# Side-chain substitutions in a minibinder for a Streptomyces deaminase

Target, a deaminase from Streptomyces: MALIDLAVRQALRSRCRYQVGAVLVAGNRVLAWSPNLRRNNPMIDFRHATFHAEEAVLRRANNPSGAVIYVARVNRAGVPLMARPCPRCQEALTAAGVVRAHYTTGPTTTDSMAMRTAAVGVAAA

Starting minibinder: SPLAEGIALIERLGTSREIRELLLRIARDYYEKSGRKNPALRAFLEVAEARSAAANAREPAPDPGESISISEVLPFDSLLRRMDEEWRRRQ

Co-folded model of the target and the binder:
């Protein structure tokens, strides 16, 4: 089992129209895991109708600095689709100190991207 | 047996509500992909869900910072995959 499969399993839990899941990893540990989340009453405030899976795991993790995130999206049949984090989530991941994202790009394919290092979060090697 | 091994693993690894939910989600996924027809996975889930519910009833609110080792999750997934593959071989 690849770690991206854990993110796929989180996406399968989603009750949102776009089913997304995320898993946050540091070293040999899984720090947090979540699907994207639907609010109980979406008619009150459409801007808060969902939490992105990336946001949900960042809120659950105690210390995401140096972590790697795995993001998956599935269709209703459970087939993986493109799940590259959006620009807003990329900013949040960078600010939290996440260093890399892996994501599904299709049924059998994945890709990765390095997060830009925040000036405050950069340590001398 | 895979059932007994799986129960022993989830009891050892499932030190918190969040970790038990992660592990149970893996098993539910295999079971649902069988069309909810795999009797070994059904039997595993019946036991594991009941034990998880009992453990949840004894615990205070979960610690939001809990984590699990990747090296421990992978053997659990392998056991469930074997139960899934055995059932599929018989179909």
């Amino acid at each position: 089992m690849a770690l991206i499969d854990l993110a796929v399993r989180q996406a399968l839990r989603s009750r949102c129209r776009y089913q997304v899941g995320a898993v946050l990893v540091a070293g040999n540990r899984v720090l947090a895991w979540s699907p994207n989340l639907r609010r109980n009453n979406p008619m009150i405030d459409f801007r808060h109708a969902t939490f992105h899976a990336e946001e949900a795991v960042l809120r659950r993790a105690n210390n995401p600095s140096g972590a790697v995130i795995y993001v998956a999206r599935v269709n209703r049949a459970g087939v993986p689709l493109m799940a590259r984090p959006c620009p807003r989530c990329q900013e949040a991941l960078t600010a939290a100190g996440v260093v890399r994202a892996h994501y599904t790009t299709g049924p059998t394919t994945t890709d990765s991207m390095a997060m830009r290092t925040a000036a405050v979060g950069v340590a001398a090697a | 047996s895979p059932l007994a091994e799986g129960i022993a693993l989830i009891e050892r690894l499932g030190t918190s509500r969040e970790i038990r939910e992660l592990l149970l989600r893996i098993a539910r996924d295999y079971y649902e992909k069988s069309g909810r027809k795999n009797p070994a996975l059904r039997a595993f889930l019946e036991v594991a869900e009941a034990r998880s519910a009992a453990a949840n009833a004894r615990e205070p609110a979960p610690d939001p910072g809990e984590s699990i080792s990747i090296s421990e999750v992978l053997p659990f997934d392998s056991l469930l995959r074997r139960m899934d593959e055995e059932w599929r071989r018989r179909q």

All structures and binding outcomes here are computed predictions, and none has been measured.

## 1. Y30R

Q: Binder Y30, in helix 2, grazes target R9. What happens with arginine in its place?

A: The modelled interaction gets weaker, so the starting design remains the parent, the best design so far. The mutant has no reliable pose, but a positive charge near R9 may be repelled.

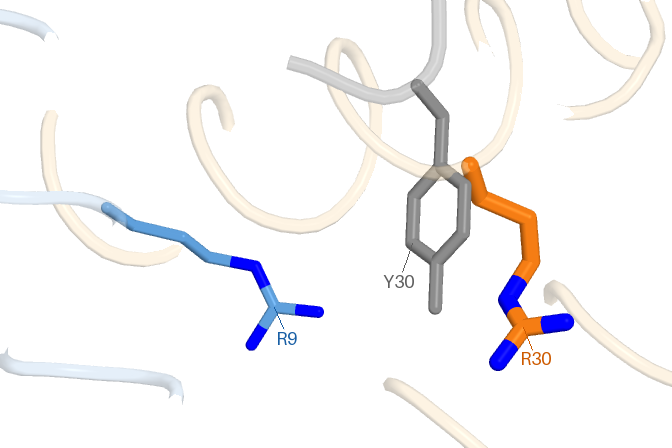
Y30R beside target R9, with the old side chain gray, the new one orange and target residues blue. Throughout, dashed lines are the polar contacts of just the one model drawn; the description keeps to bonds found in a majority of the models.

## 2. V73F

Q: Binder V73, in helix 4, lightly touches target M1 and L6. How does phenylalanine fare?

A: Predicted binding is much weaker, and the parent stays. The mutant cannot be placed with confidence; perhaps the ring needs more room than this site offers.

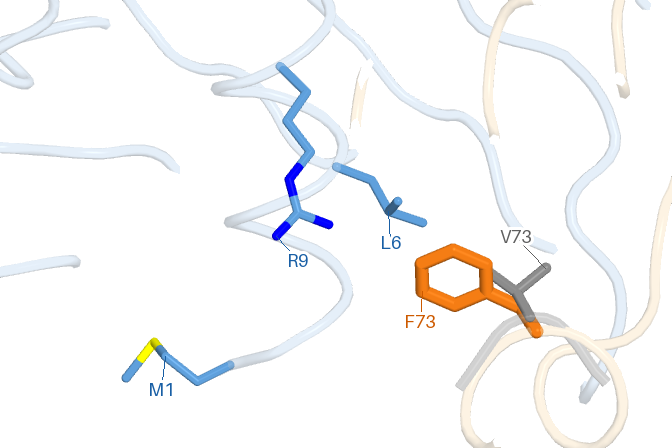
V73F with target M1, L6 and R9.

## 3. L22Y

Q: Binder L22, in helix 2, rests against target W33. What does tyrosine do here?

A: It greatly weakens the modelled interaction, and L22 is retained. No dependable pose emerges. A larger side chain with a polar tip probably fits poorly against the tryptophan.

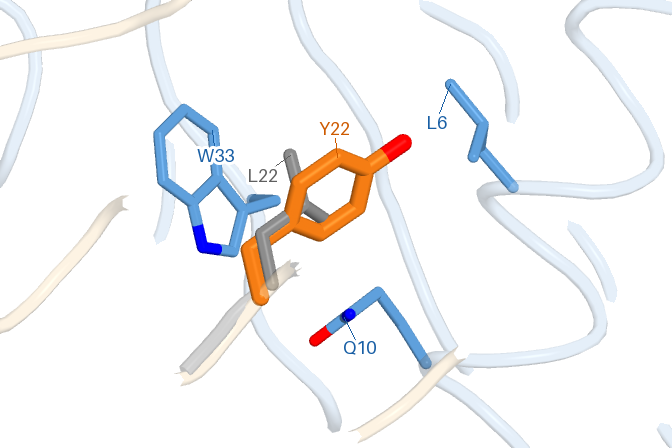
L22Y laid onto the parent's pose, with target L6, Q10 and W33.

## 4. I19Q

Q: Binder I19, a helical turn earlier, also contacts target W33. What follows from substituting glutamine?

A: The modelled interaction becomes far weaker, so I19 stays. The new contacts are uncertain, but a polar amide is likely a poor replacement for hydrocarbon against this ring.

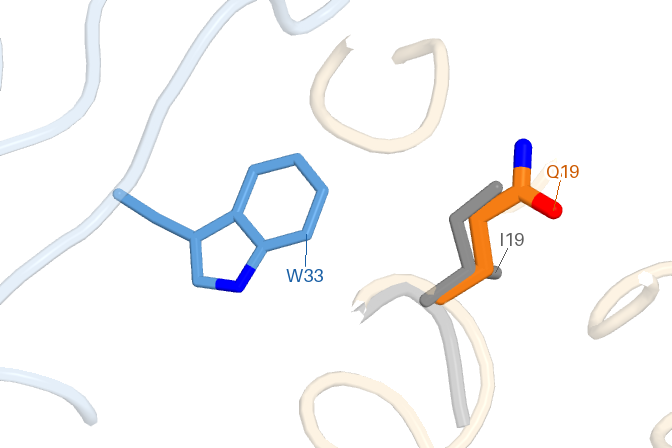
I19Q overlaid on the parent's pose, beside target W33.

## 5. I26V

Q: Binder I26, in helix 2, lies against target L6 and R9. What is the effect of valine, one carbon smaller?

A: Predicted binding weakens sharply, and the parent is kept. There is no trustworthy pose to inspect, though the shorter side chain may leave a gap between the helices.

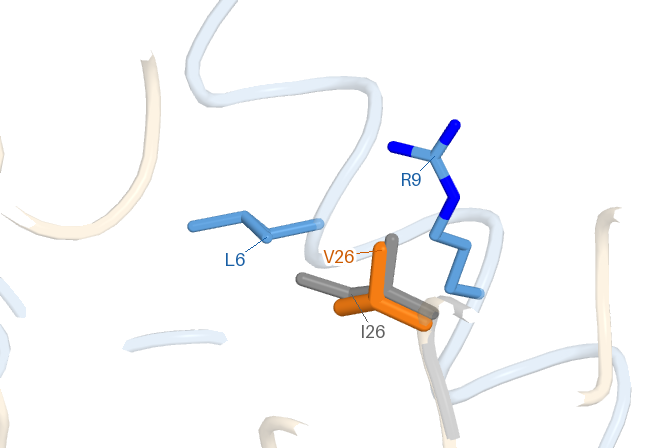
I26V placed on the parent's pose, with target L6 and R9.

## 6. D77N

Q: Binder D77, in helix 4, contacts target M1 and forms a salt bridge with target R9. How does asparagine compare?

A: The modelled interaction is much weaker, so D77 remains. The mutant's placement is unresolved. Because asparagine is similar in shape but neutral, the lost charge is the likely cause.

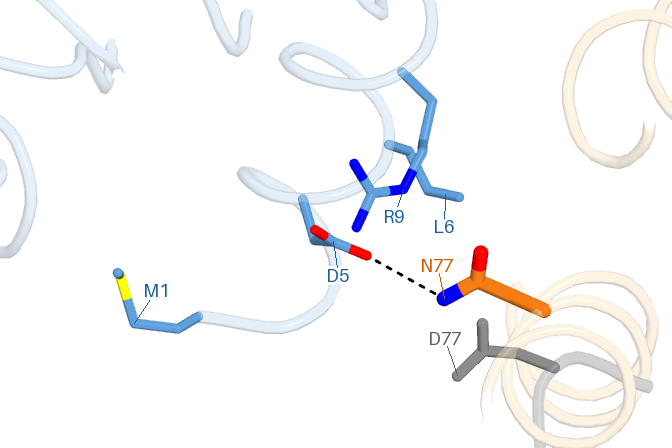
D77N with target M1, D5, L6 and R9.

## 7. E66D

Q: Binder loop residue E66 brushes target V30, L31 and W33. What happens with the shorter aspartate?

A: Predicted binding gets far weaker, and the substitution is dropped. No reliable contacts explain this. Holding the charge closer to the backbone might disturb the loop.

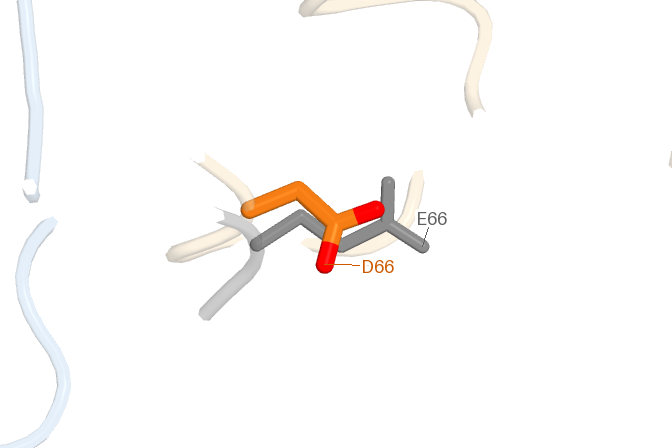
E66D laid onto the parent's pose, with no target residue close enough to draw.

## 8. R25Y

Q: Binder R25, in helix 2, leans on target R13. How does tyrosine do in its place?

A: The modelled interaction weakens greatly, leaving the parent unchanged. The pose is uncertain, but a rigid ring may crowd the target helix.

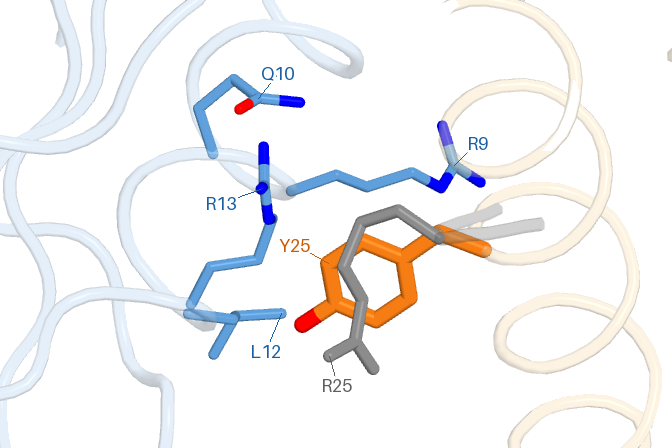
R25Y with target R9, Q10, L12 and R13.

## 9. E66A

Q: What if binder E66, with its glancing loop contacts to target V30, L31 and W33, becomes alanine?

A: The modelled interaction gets stronger, and this mutant becomes the parent. A66 skims the same residues, so contacts do not explain the gain. Given the aspartate result, an acid may be unwelcome near this nonpolar patch.

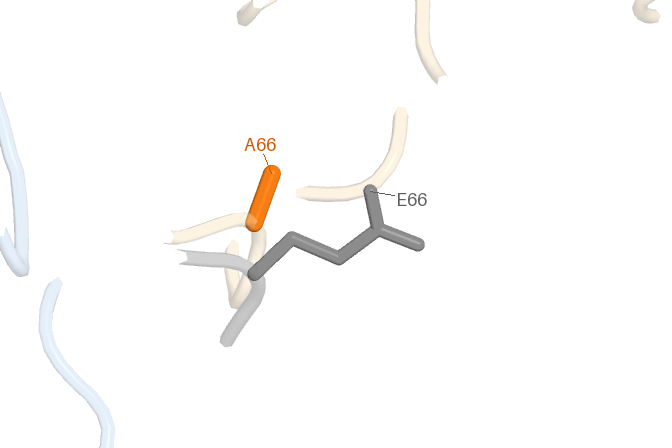
E66A, with no target residue near enough to show.

## 10. S67T

Q: Binder loop residue S67 hydrogen-bonds to target R29 through both backbone and side chain, and contacts target L31. What does threonine do?

A: Predicted binding strengthens, so S67T joins E66A in the parent. T67 keeps the same contacts. Its added methyl may sit more snugly against L31 or steady the extended backbone.

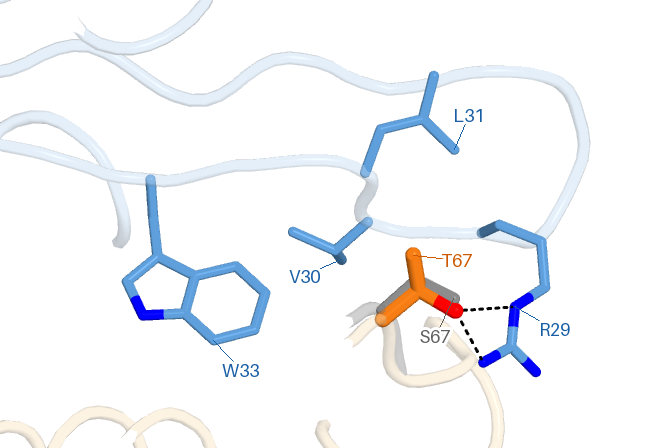
S67T with target R29, V30, L31 and W33.

## 11. E18F

Q: Binder E18, in helix 2, sits against target W33. How does phenylalanine fare there?

A: The result is a far weaker modelled interaction, and E18 stays. No convincing pose is found. Although aromatic rings can stack, this position may lack the space or angle for it.

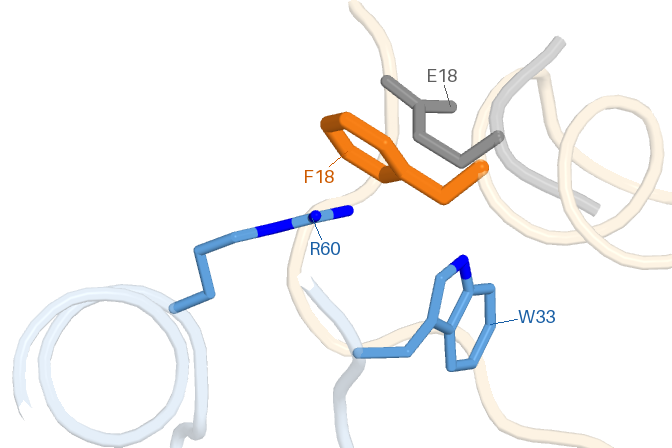
E18F with target W33 and R60.

## 12. T67Q

Q: In the binder's loop, T67 hydrogen-bonds to target R29 and rests on target L31. What follows with glutamine?

A: Predicted binding becomes much weaker, so the parent keeps T67. The new contacts are unknown. Serine and threonine both hold a hydroxyl near the backbone, and glutamine's polar group probably reaches too far.

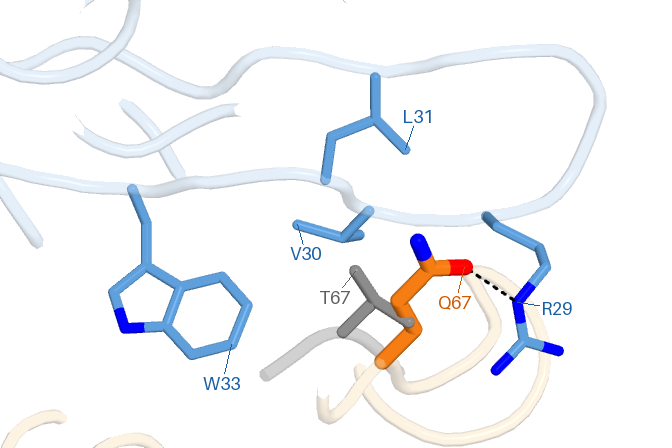
T67Q with target R29, V30, L31 and W33.

## 13. S69V

Q: Binder loop residue S69 makes only light contact with target N28 and R29 in this parent. What does valine change?

A: It makes the modelled interaction far weaker, and S69 is retained. With the pose unsettled, the cause is unclear. Serine's hydroxyl may help cap the start of helix 4, which valine cannot do.

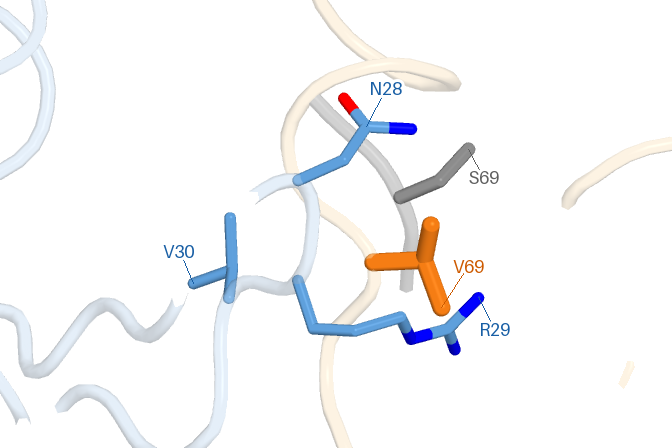
S69V overlaid on the parent's pose, with target N28, R29 and V30.

## 14. R25Q

Q: Binder R25, in helix 2, now lies against target R9 and R13. How does glutamine compare?

A: The modelled interaction gets weaker, and the parent stands. Q25 contacts R13 but no longer R9, and binder E21 loses its salt bridge to R13. These losses may outweigh any relief from removing a positive charge.

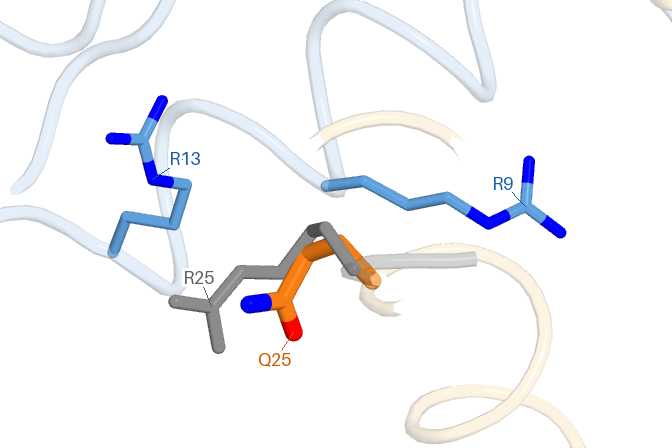
R25Q with target R9 and R13.

## 15. I70T

Q: Binder I70, in helix 4, nestles against target L3 and N28 and shares a backbone hydrogen bond with N28. What happens with threonine?

A: Predicted binding weakens, so I70 stays. T70 keeps those contacts, both it and binder S69 gain hydrogen bonds to the N28 backbone, and binder V73 settles against target L6. However, binder S71 loses its hydrogen bonds to N28. That loss, or less hydrophobic cover for L3, may cost more than the new contacts return.

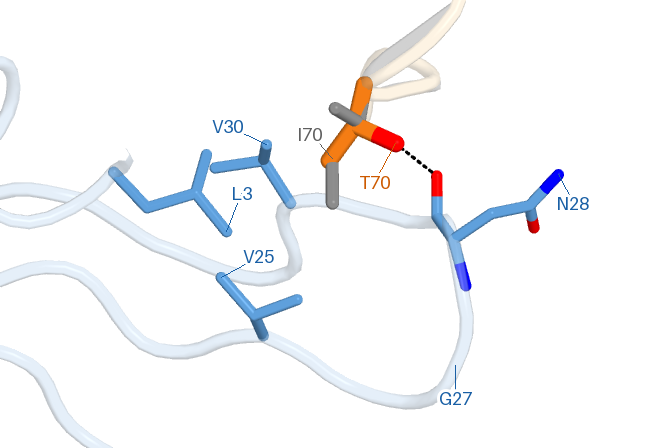
I70T with target L3, V25, G27, N28 and V30.

## 16. R25A

Q: What if binder R25, which meets target R9 and R13 from helix 2, becomes alanine?

A: The modelled interaction gets much stronger, and R25A is carried into the parent. A25 still contacts R13, and binder D29 gains contact with target L12. Since tyrosine and glutamine also remove the charge, small size probably matters, perhaps by letting the helices sit closer.

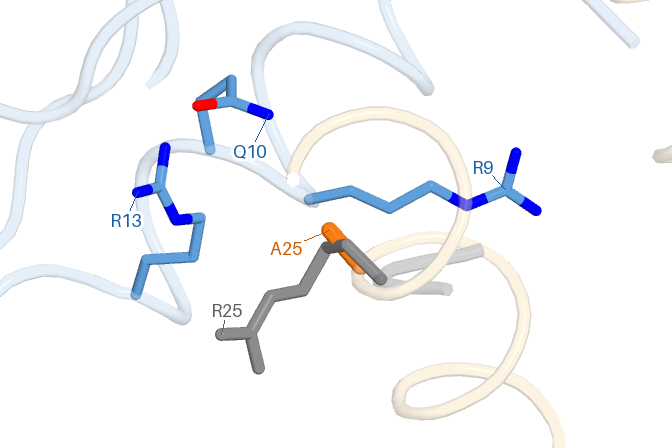
R25A with target R9, Q10 and R13.

## 17. G65N

Q: Binder loop residue G65 just reaches target R60 and N62. What does asparagine do here?

A: The modelled interaction is essentially unchanged, and the parent keeps G65. N65 grazes target R60, A61 and N62, contacts probably too slight to matter.

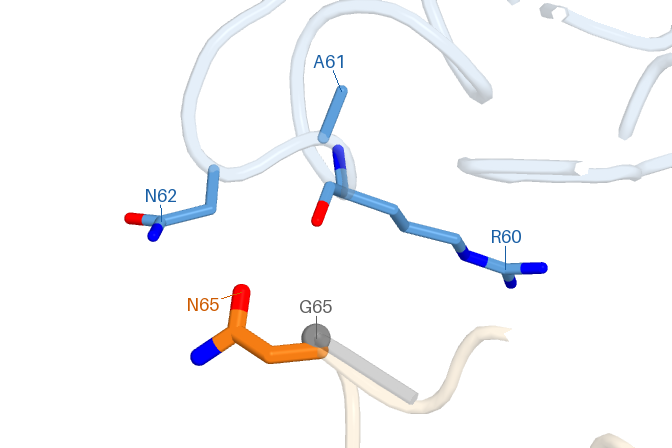
G65N with target R60, A61 and N62.

## The best design and what the target favors

The best design carries R25A, E66A and S67T. Its interface is confidently predicted, and its modelled interaction is much stronger than the starting design's.

Final sequence: SPLAEGIALIERLGTSREIRELLLAIARDYYEKSGRKNPALRAFLEVAEARSAAANAREPAPDPGATISISEVLPFDSLLRRMDEEWRRRQ

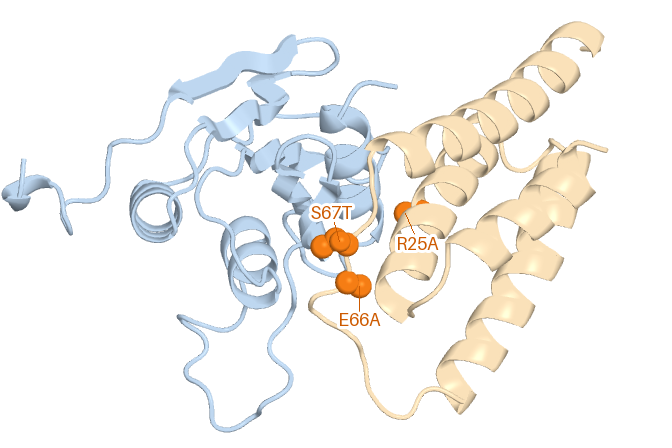
The final complex, with the target pale blue, the binder pale orange and side chains that differ from the start as orange spheres.

The predictions favor closely fitting aliphatic side chains on the binder: I19 and L22 against target W33, I26 against target L6 and R9, and I70 against target L3. Binder E18 also meets W33, while V73 and L74 cover target M1. Acidic binder residues D29 and D77 form salt bridges with target R9, and alanine is the preferred residue of those tried at binder position 25.

Along the target's strand and adjoining loop, binder I68 and I70 pair backbones with target V30 and N28, and binder S71 also hydrogen-bonds to N28. In the binder's loop, the predictions favor alanine at 66, a short hydroxyl-bearing side chain at 67, preferably threonine, and serine at 69.

They disfavor the aromatic rings tried at binder positions 18, 22, 25 and 73, polar replacements at 19 and 70, a shorter side chain at 26, a positive charge at 30, an acid at 66, glutamine at 25 or 67, valine at 69, and loss of the charge at 77.